# Reshaping a nanobody against a bacterial Smr domain

The starting design is a 118-residue nanobody (VHH) that sits across a helix, a strand and the connecting loop of a bacterial Smr domain-containing protein. All structures and outcomes here are computed, and none has been checked by experiment.

Target sequence: MNKYAQTPQATLDLHQHTQHQARAAVRAFLSESEHAGYNLVRIIVGRGIHSKEGPVLGDAVRALLRDADYEFRDAKIGEGAEGAIDVKL

Starting design: QLQLVESGGGLVQAGGSLRLSCTASGSSPTMGWFRQGPGKEREFVASIFSSGGNTYYADSVKGRFTISRDNAKNTLYLQMNSLKSEDTAVYYCAASRVFNTYGNFDHWGKGTRVTVSS

In silico complex, binder last:
Amino acid sequence: MNKYAQTPQATLDLHQHTQHQARAAVRAFLSESEHAGYNLVRIIVGRGIHSKEGPVLGDAVRALLRDADYEFRDAKIGEGAEGAIDVKL
Amino acid sequence: QLQLVESGGGLVQAGGSLRLSCTASGSSPTMGWFRQGPGKEREFVASIFSSGGNTYYADSVKGRFTISRDNAKNTLYLQMNSLKSEDTAVYYCAASRVFNTYGNFDHWGKGTRVTVSS
């Protein structure tokens, strides 16, 4: 069995989601990913460029992942234009 | 190349029902329906994850429309009940290479026209 998945096997894009929508989407995405047997997945949270209150979506996702005891790390997409979180499953 | 072919559009009386289908040449993490009414921008209608259990709807169609998929047939459905004149639009099947509930999709069908008469 390959112990290292260097490329995410599935990606969730949370652009244009409210915090409420994002929480529901993340839970659904992680459930789908676990049933698929994936080991590394990516959640794109954006940088809050279109938010007047700053990039709070990433913080909400990190809190959800932490509370559910998932292992995760921050990632950058492109030249750092997009915020993402990689989740080990 | 993922191919999407819609069918099931037509003329229907207000209050009536219609079921749209979209046959896909392969599977995709998210599929959905969008529509474009006369003189309007394309708008989101509904989306569904590959498992078939996670669905999302625009407020204007909640309770009237149901999205579903048959993964064995690679087919997406939109059941439209209690149709109103404002539901008149070209309906597009769409698919995304990533999971998302709302947002940009990567692949699009050519659309099927739905006309709701008073």
């Amino acid at each position: 069995m390959n112990k290292y998945a260097q490329t995410p096997q599935a990606t969730l894009d949370l652009h244009q989601h409210t915090q409420h929508q994002a929480r529901a989407a993340v839970r659904a995405f992680l459930s789908e990913s676990e049933h698929a047997g994936y080991n590394l997945v990516r959640i794109i949270v954006g940088r809050g460029i279109h938010s007047k209150e700053g990039p709070v979506l990433g913080d909400a996702v990190r809190a959800l992942l932490r509370d559910a005891d998932y292992e995760f790390r921050d990632a950058k997409i492109g030249e750092g234009a997009e915020g993402a979180i990689d989740v080990k499953l | 190349q993922l191919q999407l072919v819609e069918s099931g559009g037509g003329l229907v009386q207000a209050g009536g029902s219609l079921r749209l289908s979209c046959t896909a040449s392969g599977s995709s993490p998210t599929m959905g329906w969008f529509r474009q009414g006369p003189g309007k921008e394309r708008e989101f209608v509904a989306s569904i994850f590959s498992s078939g259990g996670n669905t999302y709807y625009a407020d204007s169609v909640k309770g009237r429309f149901t999205i579903s998929r048959d993964n064995a047939k690679n087919t997406l459905y939109l059941q439209m009940n209690s149709l109103k004149s404002e539901d008149t639009a070209v309906y597009y099947c769409a698919a995304s290479r990533v999971f998302n509930t709302y947002g940009n999709f990567d692949h699009w069908g050519k659309g099927t026209r739905v006309t709701v008469s008073s």

Residues are numbered sequentially along each chain, not by an antibody scheme. The binder's Phe99 pairs its backbone with the target strand at Thr11 and Asp13 and rests against Ala10, Leu12, Phe29 and Glu32. Nearby, Val98 touches target Thr11, and Thr101 hydrogen-bonds to His17 in the target loop. On the target helix, Ala28 meets the binder's Phe49 and Asn54, while Glu32 contacts Phe49 and accepts hydrogen bonds from Ser50, Ser51 and Asn54.

Each step mutates the template, meaning the best design so far, and is compared with it. Mutated residues always belong to the binder, and the residues they touch to the target.

## Step 1: Ser51Arg + Tyr56Arg

Ser51 hydrogen-bonds to Glu32, and Tyr56 grazes Ala24, Ala25 and Ala28. With arginine at both positions, predicted binding is weaker, so the template stands. The variant has no reliable pose. Arginine could in principle pair with glutamate, but may be too long to replace serine's close hydrogen bond.

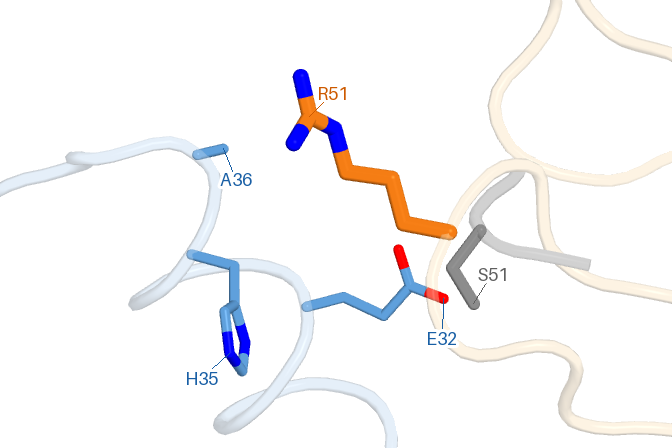
Ser51Arg laid onto the template's pose near Glu32, His35 and Ala36, with the old side chain gray, the new one orange and target residues blue. These views use one predicted model apiece and draw its polar contacts as dashes; a bond that most other predictions lack is treated as absent in the text.

## Step 2: Phe49Tyr + Tyr102Ser

Phe49 lies against Ala28 and Glu32, while Tyr102 brushes Gln16 and His17. The pair ranks far worse and is dropped. The binder cannot be placed with confidence. Burying a new hydroxyl at 49 could be costly, as could losing the ring at 102.

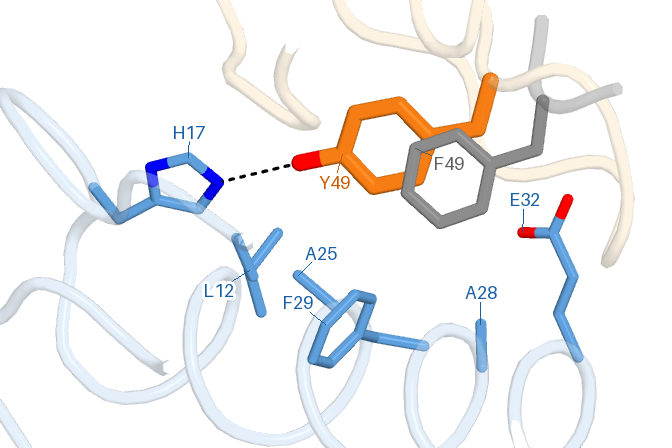
Phe49Tyr among target Leu12, Ala28, Phe29 and Glu32.

## Step 3: Phe49Asn + Asn100Arg

These mutations replace the ring on Ala28 and Glu32 and an asparagine that only just reaches Leu12 and Asp13. The predicted effect is strongly negative, and the template is kept. No dependable pose emerges, perhaps because a small polar residue at 49 covers the helix poorly, though Arg100 may contribute.

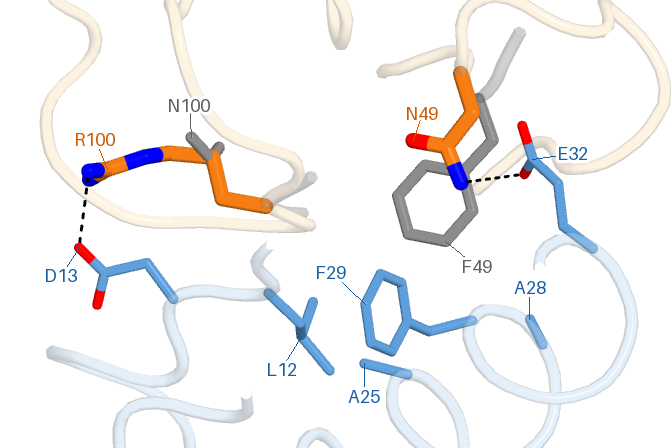
Phe49Asn + Asn100Arg with target Leu12, Asp13, Ala28 and Glu32.

## Step 4: Phe49Lys + Ser51Tyr

Both original residues contact Glu32, and Phe49 also covers Ala28. The change is predicted to impair binding severely and is discarded. The binder's position becomes uncertain. Lysine's charge may suit the nonpolar surface around Ala28 poorly, and tyrosine may not fit where serine does.

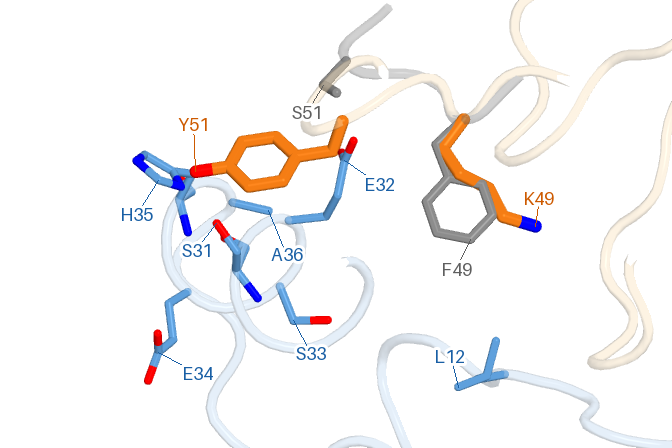
Phe49Lys + Ser51Tyr overlaid on the template's pose, beside target Leu12 and Ser31 through Ala36.

## Step 5: Phe49Trp + Asn54Ser

Phe49 and Asn54 each touch Ala28 and Glu32, with Asn54 hydrogen-bonding to the latter. This variant ranks better and becomes the template.

Trp49 keeps the old contacts and extends to Leu12 and Phe29, while Ser54 holds Glu32 but leaves Ala28. Glu32 loses its bonds to Ser50 and the Ser51 backbone, along with its contact with Phe99. The larger ring's hydrophobic reach plausibly outweighs these losses, although the mutations are not tested separately.

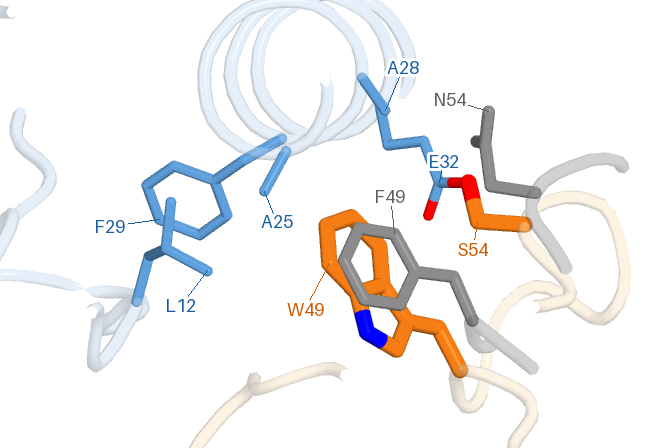
Phe49Trp + Asn54Ser facing target Leu12, Ala25, Ala28, Phe29 and Glu32.

## Step 6: Asn100Asp + Thr101Phe

Asn100 skims Leu12 and Asp13, and Thr101 both touches and hydrogen-bonds to His17. Predicted binding is much weaker, so neither mutation is kept. Without a trustworthy pose the cause is conjecture: Asp100 may repel Asp13, or Phe101 may crowd His17.

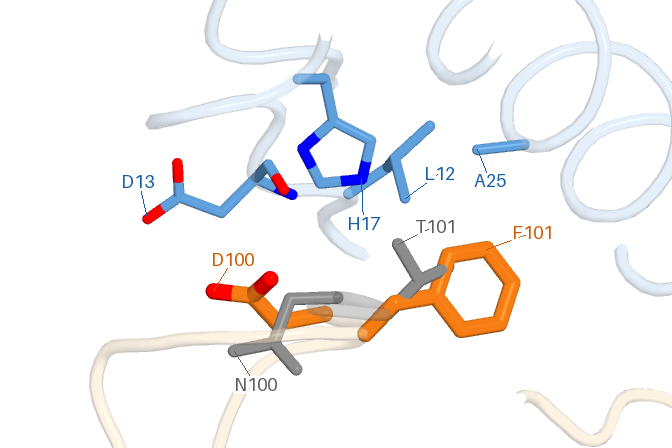
Asn100Asp + Thr101Phe near target Leu12, Asp13, His17 and Ala25.

## Step 7: Trp49Phe + Val98Ile

Trp49 spans Leu12, Ala28, Phe29 and Glu32, and Val98 rests on Thr11. The predicted effect is negative, leaving the template in place.

Ile98 still touches Thr11, but Phe49 falls short of Leu12 and Phe29. Glu32 regains the contacts it lost in step 5 and loses its bond to Ser54. This suggests that tryptophan's reach matters more than those recovered contacts, though isoleucine may carry its own cost.

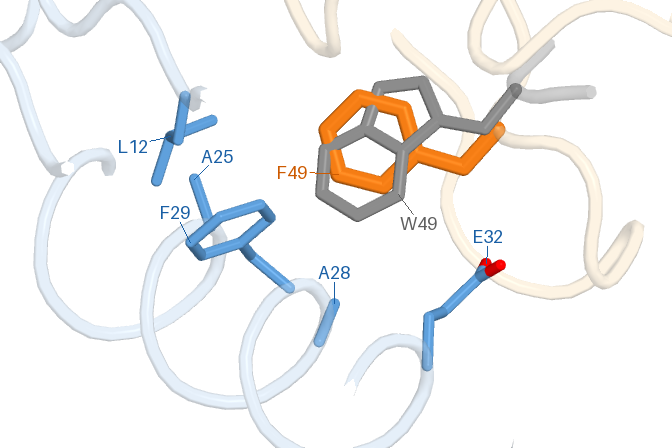
Trp49Phe with target Leu12, Ala25, Ala28, Phe29 and Glu32.

## Step 8: Trp49Phe + Val98Ser

The tryptophan bridging strand and helix again becomes phenylalanine, while the valine on Thr11 becomes serine. The variant ranks far worse and is set aside. It has no convincing pose. Since it differs from step 7 only at 98, serine appears less suitable there than isoleucine, probably because it offers Thr11 less nonpolar surface.

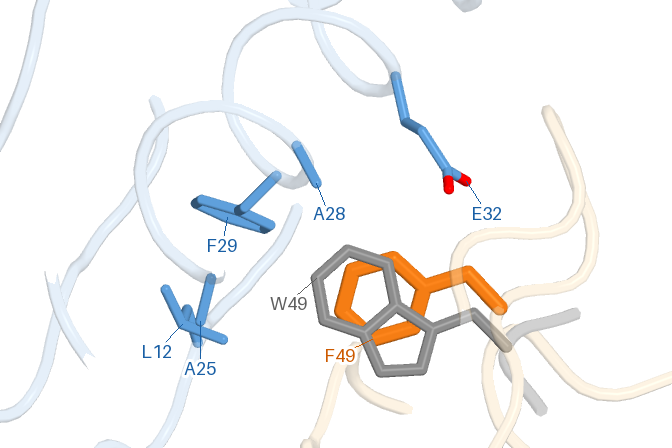
Trp49Phe beside target Leu12 and helix residues Ala28, Phe29 and Glu32.

## Step 9: Asn100Thr + Tyr102Phe

Asn100 has only glancing contact with Leu12 and Asp13, and in this template Tyr102 leans on Gln21. Predicted binding is stronger, and both mutations carry forward.

Thr100 hydrogen-bonds to the backbone of Asp13, while Phe102 lies against Gln16 and His17. The gain may come from the added bond to the strand, from a ring that settles on the loop once its hydroxyl is gone, or from both.

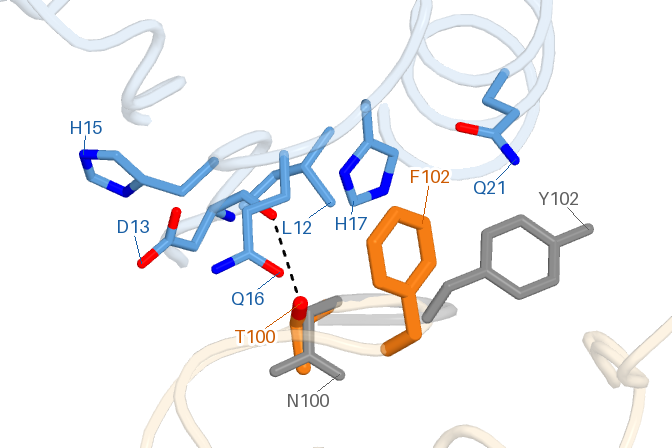
Asn100Thr + Tyr102Phe with target Asp13, Gln16, His17 and Gln21.

## Step 10: Tyr56Trp + Thr101Val

Tyr56 scarcely reaches Ala25 and Ala28, while Thr101 sits against His17 and hydrogen-bonds to it. Together the mutations are predicted to improve binding, and they enter the template.

Trp56 covers Ala24, Ala25 and Ala28, and Trp49 now touches Ala25 too. Alanines leave a low, nonpolar helix face that probably suits a broad ring. Val101, similar in shape to threonine, stays on His17, so the hydrogen bond there seems dispensable.

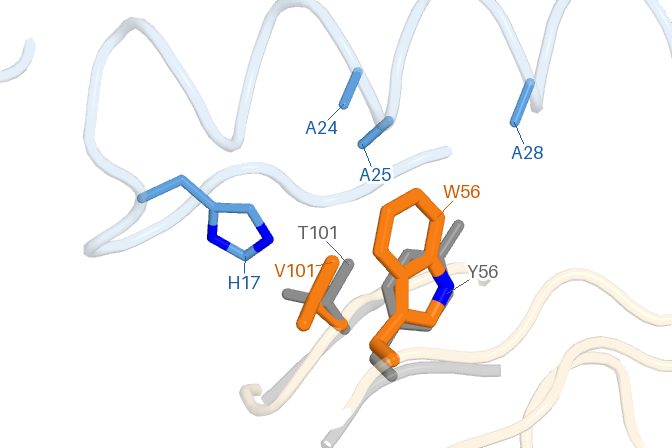
Tyr56Trp + Thr101Val with target His17, Ala24, Ala25 and Ala28.

## Step 11: Trp49Arg + Val98Leu

Trp49 contacts Leu12, Ala25, Ala28, Phe29 and Glu32, and Val98 contacts Thr11. Predicted binding is far weaker, and both residues are retained. No pose can be assigned reliably. Arginine would bring charge into a mostly hydrophobic patch, and leucine's different branching may add to the problem.

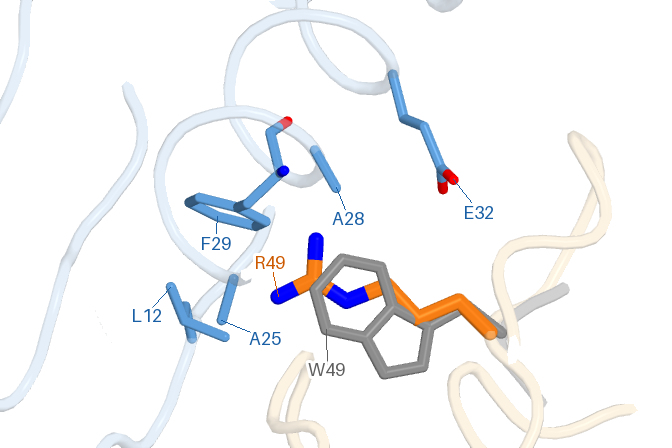
Trp49Arg superimposed on the template's pose, near target Leu12, Ala25, Ala28, Phe29 and Glu32.

## Step 12: Ser50Ile + Ser54Asn

Ser50 has no consistent target contact, and Ser54 hydrogen-bonds to Glu32. The predicted effect is positive, making this variant the template.

The restored Asn54 keeps that bond, and Ile50 only grazes Glu32. The gains appear elsewhere: Ser51 recovers its backbone bond to Glu32, and both Ser51 and Phe99 press against that residue. The mutations may therefore act indirectly, by adjusting the shape of the binder's loop.

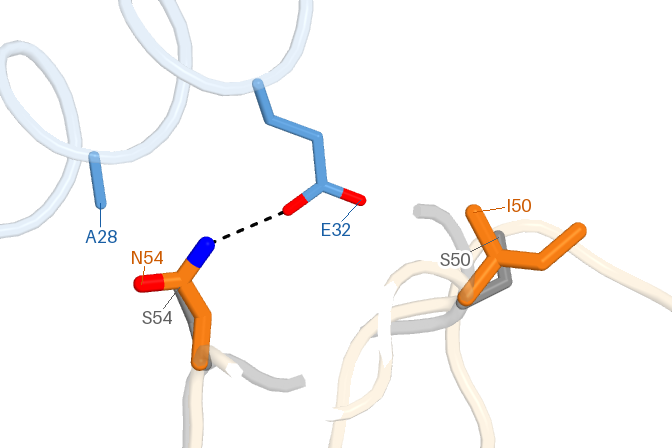
Ser50Ile + Ser54Asn beside target Ala28 and Glu32.

## Step 13: Ser51Tyr + Val98Pro

Ser51 holds Glu32 through its side chain and backbone, while Val98 lies on Thr11. The pair ranks far worse and is rejected. The binding pose is unresolved. Tyrosine may be too bulky beside Glu32, and proline could distort the neighbouring backbone pairing at Phe99.

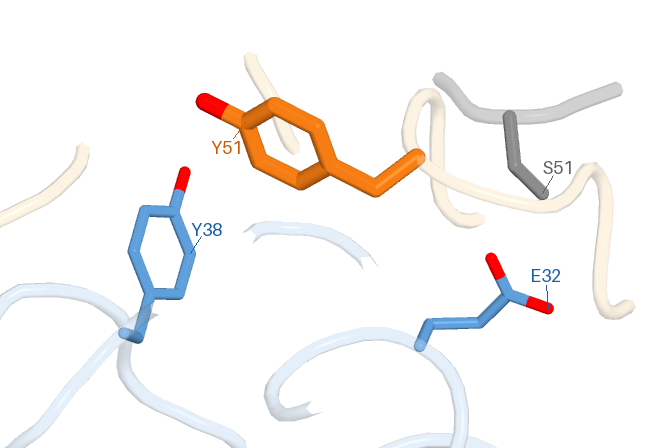
Ser51Tyr near target Glu32 and Tyr38.

## Step 14: Trp56Tyr + Phe102Leu

Trp56 covers Ala24, Ala25 and Ala28, and Phe102 covers Gln16 and His17. These replacements are predicted to impair binding greatly, so the template holds.

Tyr56 merely brushes Ala25, Leu102 keeps only Gln16, and Ser51 loses its backbone bond to Glu32. Reduced coverage of both helix and loop is the likely cause.

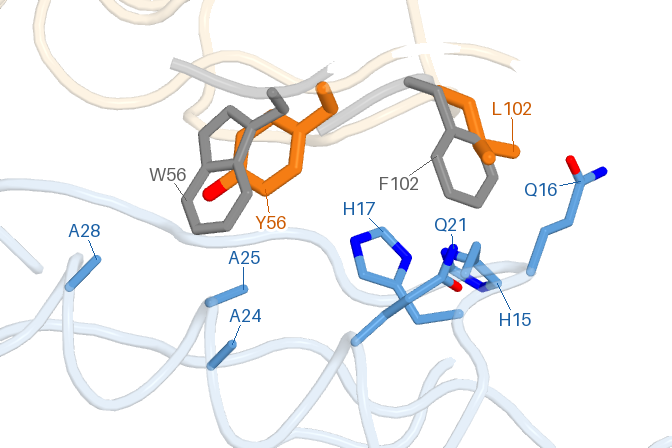
Trp56Tyr + Phe102Leu with target Gln16, His17, Ala24, Ala25 and Ala28.

## Step 15: Trp56Leu + Phe99Val

Trp56 lies on the helix alanines. Phe99 pairs with the strand and touches Ala10, Thr11, Leu12, Phe29 and Glu32. The predicted effect is large and negative, and neither mutation is adopted. The binder finds no clear placement, plausibly because smaller aliphatic side chains cannot fill the space the rings leave.

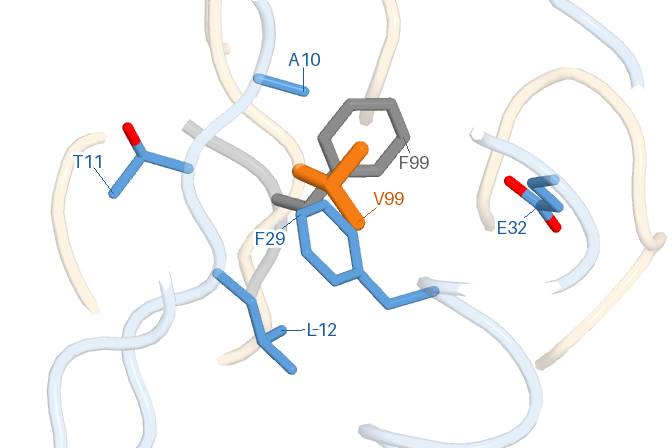
Phe99Val among target Ala10, Thr11, Leu12, Phe29 and Glu32.

## Step 16: Ser51Ala + Trp56Tyr

Ser51 hydrogen-bonds to Glu32, and Trp56 rests on Ala24, Ala25 and Ala28. The variant ranks far worse and is not kept.

Ala51 hardly meets Glu32, and Tyr56 only skims Ala25 and Ala28. Glu32 gains a bond to the binder's Gly52 backbone but loses its bond to Asn54 and its packing with Trp49 and Phe99. Serine's hydroxyl may organize this cluster, although the smaller ring at 56 could share the blame.

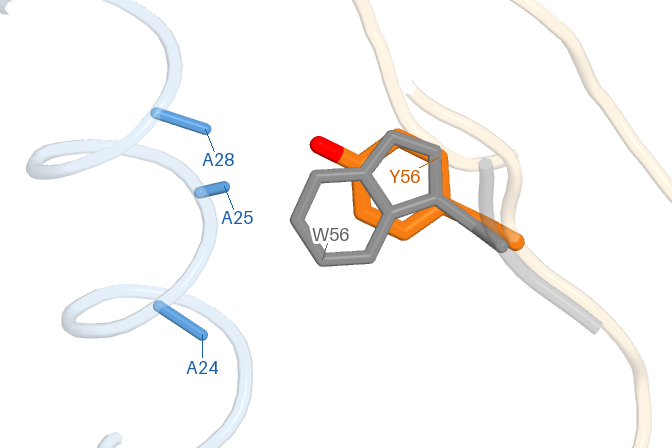
Trp56Tyr over target Ala24, Ala25 and Ala28.

## Step 17: Phe99Val + Asn104Thr

Phe99 sits between strand and helix, while Asn104 touches and hydrogen-bonds to Asp13. Predicted binding is much weaker, and the template is unchanged.

Val99 preserves the backbone pairing and still meets Leu12 and Phe29, but no longer packs against Ala10, Thr11 or Glu32. Thr104 bonds to Asp13, which Thr100 now also leans on. Ser51 lets go of Glu32 as the binder's Gly52 bonds to it. Hydrogen bonds along the strand apparently cannot make up for the missing ring and the lost Ser51 contacts.

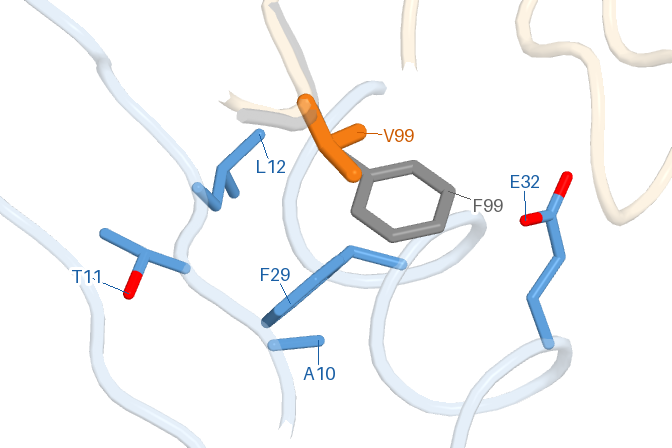
Phe99Val between target Ala10, Thr11 and Leu12 and target Phe29 and Glu32.

## Step 18: Ile50Asn + Val101His

Ile50 lightly touches Glu32, and Val101 rests on His17. This pair ranks far worse and is dropped.

Asn50 remains marginal, while His101 keeps His17 and adds Ala25. Trp56 trades Ala24 for Gln21, and Glu32 loses its Trp49 contact and its bond to the Ser51 backbone. Histidine may nudge its neighbours aside, but these modest shifts do not clearly explain so large a decline.

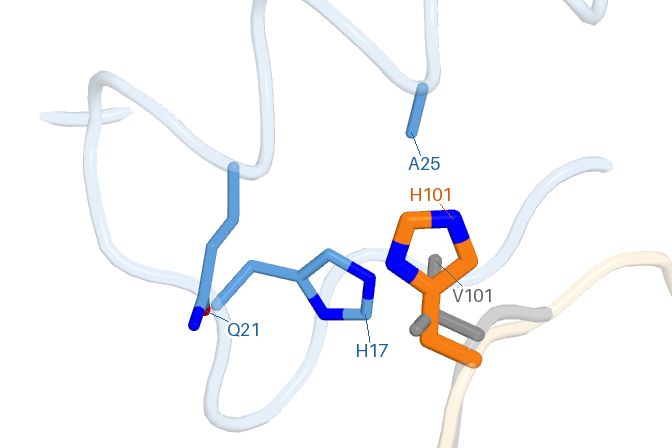
Val101His near target His17, Gln21 and Ala25.

## The final design and what the target favors

The best design is the template from step 12, which ranks far better than the start and has a confidently predicted interface. It carries Phe49Trp + Ser50Ile + Tyr56Trp + Asn100Thr + Thr101Val + Tyr102Phe, with position 54 back to asparagine.

Final sequence: QLQLVESGGGLVQAGGSLRLSCTASGSSPTMGWFRQGPGKEREFVASIWISGGNTWYADSVKGRFTISRDNAKNTLYLQMNSLKSEDTAVYYCAASRVFTVFGNFDHWGKGTRVTVSS

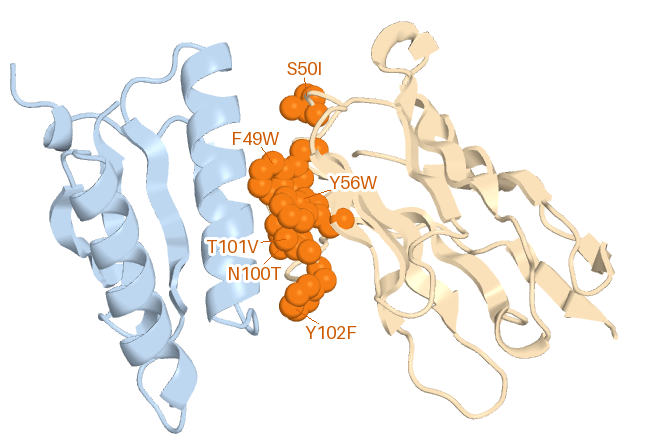
The final complex, with the target pale blue, the binder pale orange and side chains that differ from the start as orange spheres.

The predictions favor large aromatic side chains on the target's nonpolar surface: Trp49 reaching Leu12 and Phe29, Trp56 over the helix alanines, and Phe99 between strand and helix. Around these they favor short polar residues, with Ser51 and Asn54 bonding to target Glu32, and Thr100 and Asn104 to target Asp13. Compact Val98 and Val101 suit target Thr11 and His17 respectively, Phe102 covers the target loop, and Ile50 may help indirectly.

Because the mutations come in pairs, most single-position preferences remain inferences. The designs that rank worse suggest avoiding charged or more polar residues at 49, smaller side chains at 56, 99 or 102, replacement of Ser51, serine or proline at 98, charge at 100, and rings at 101.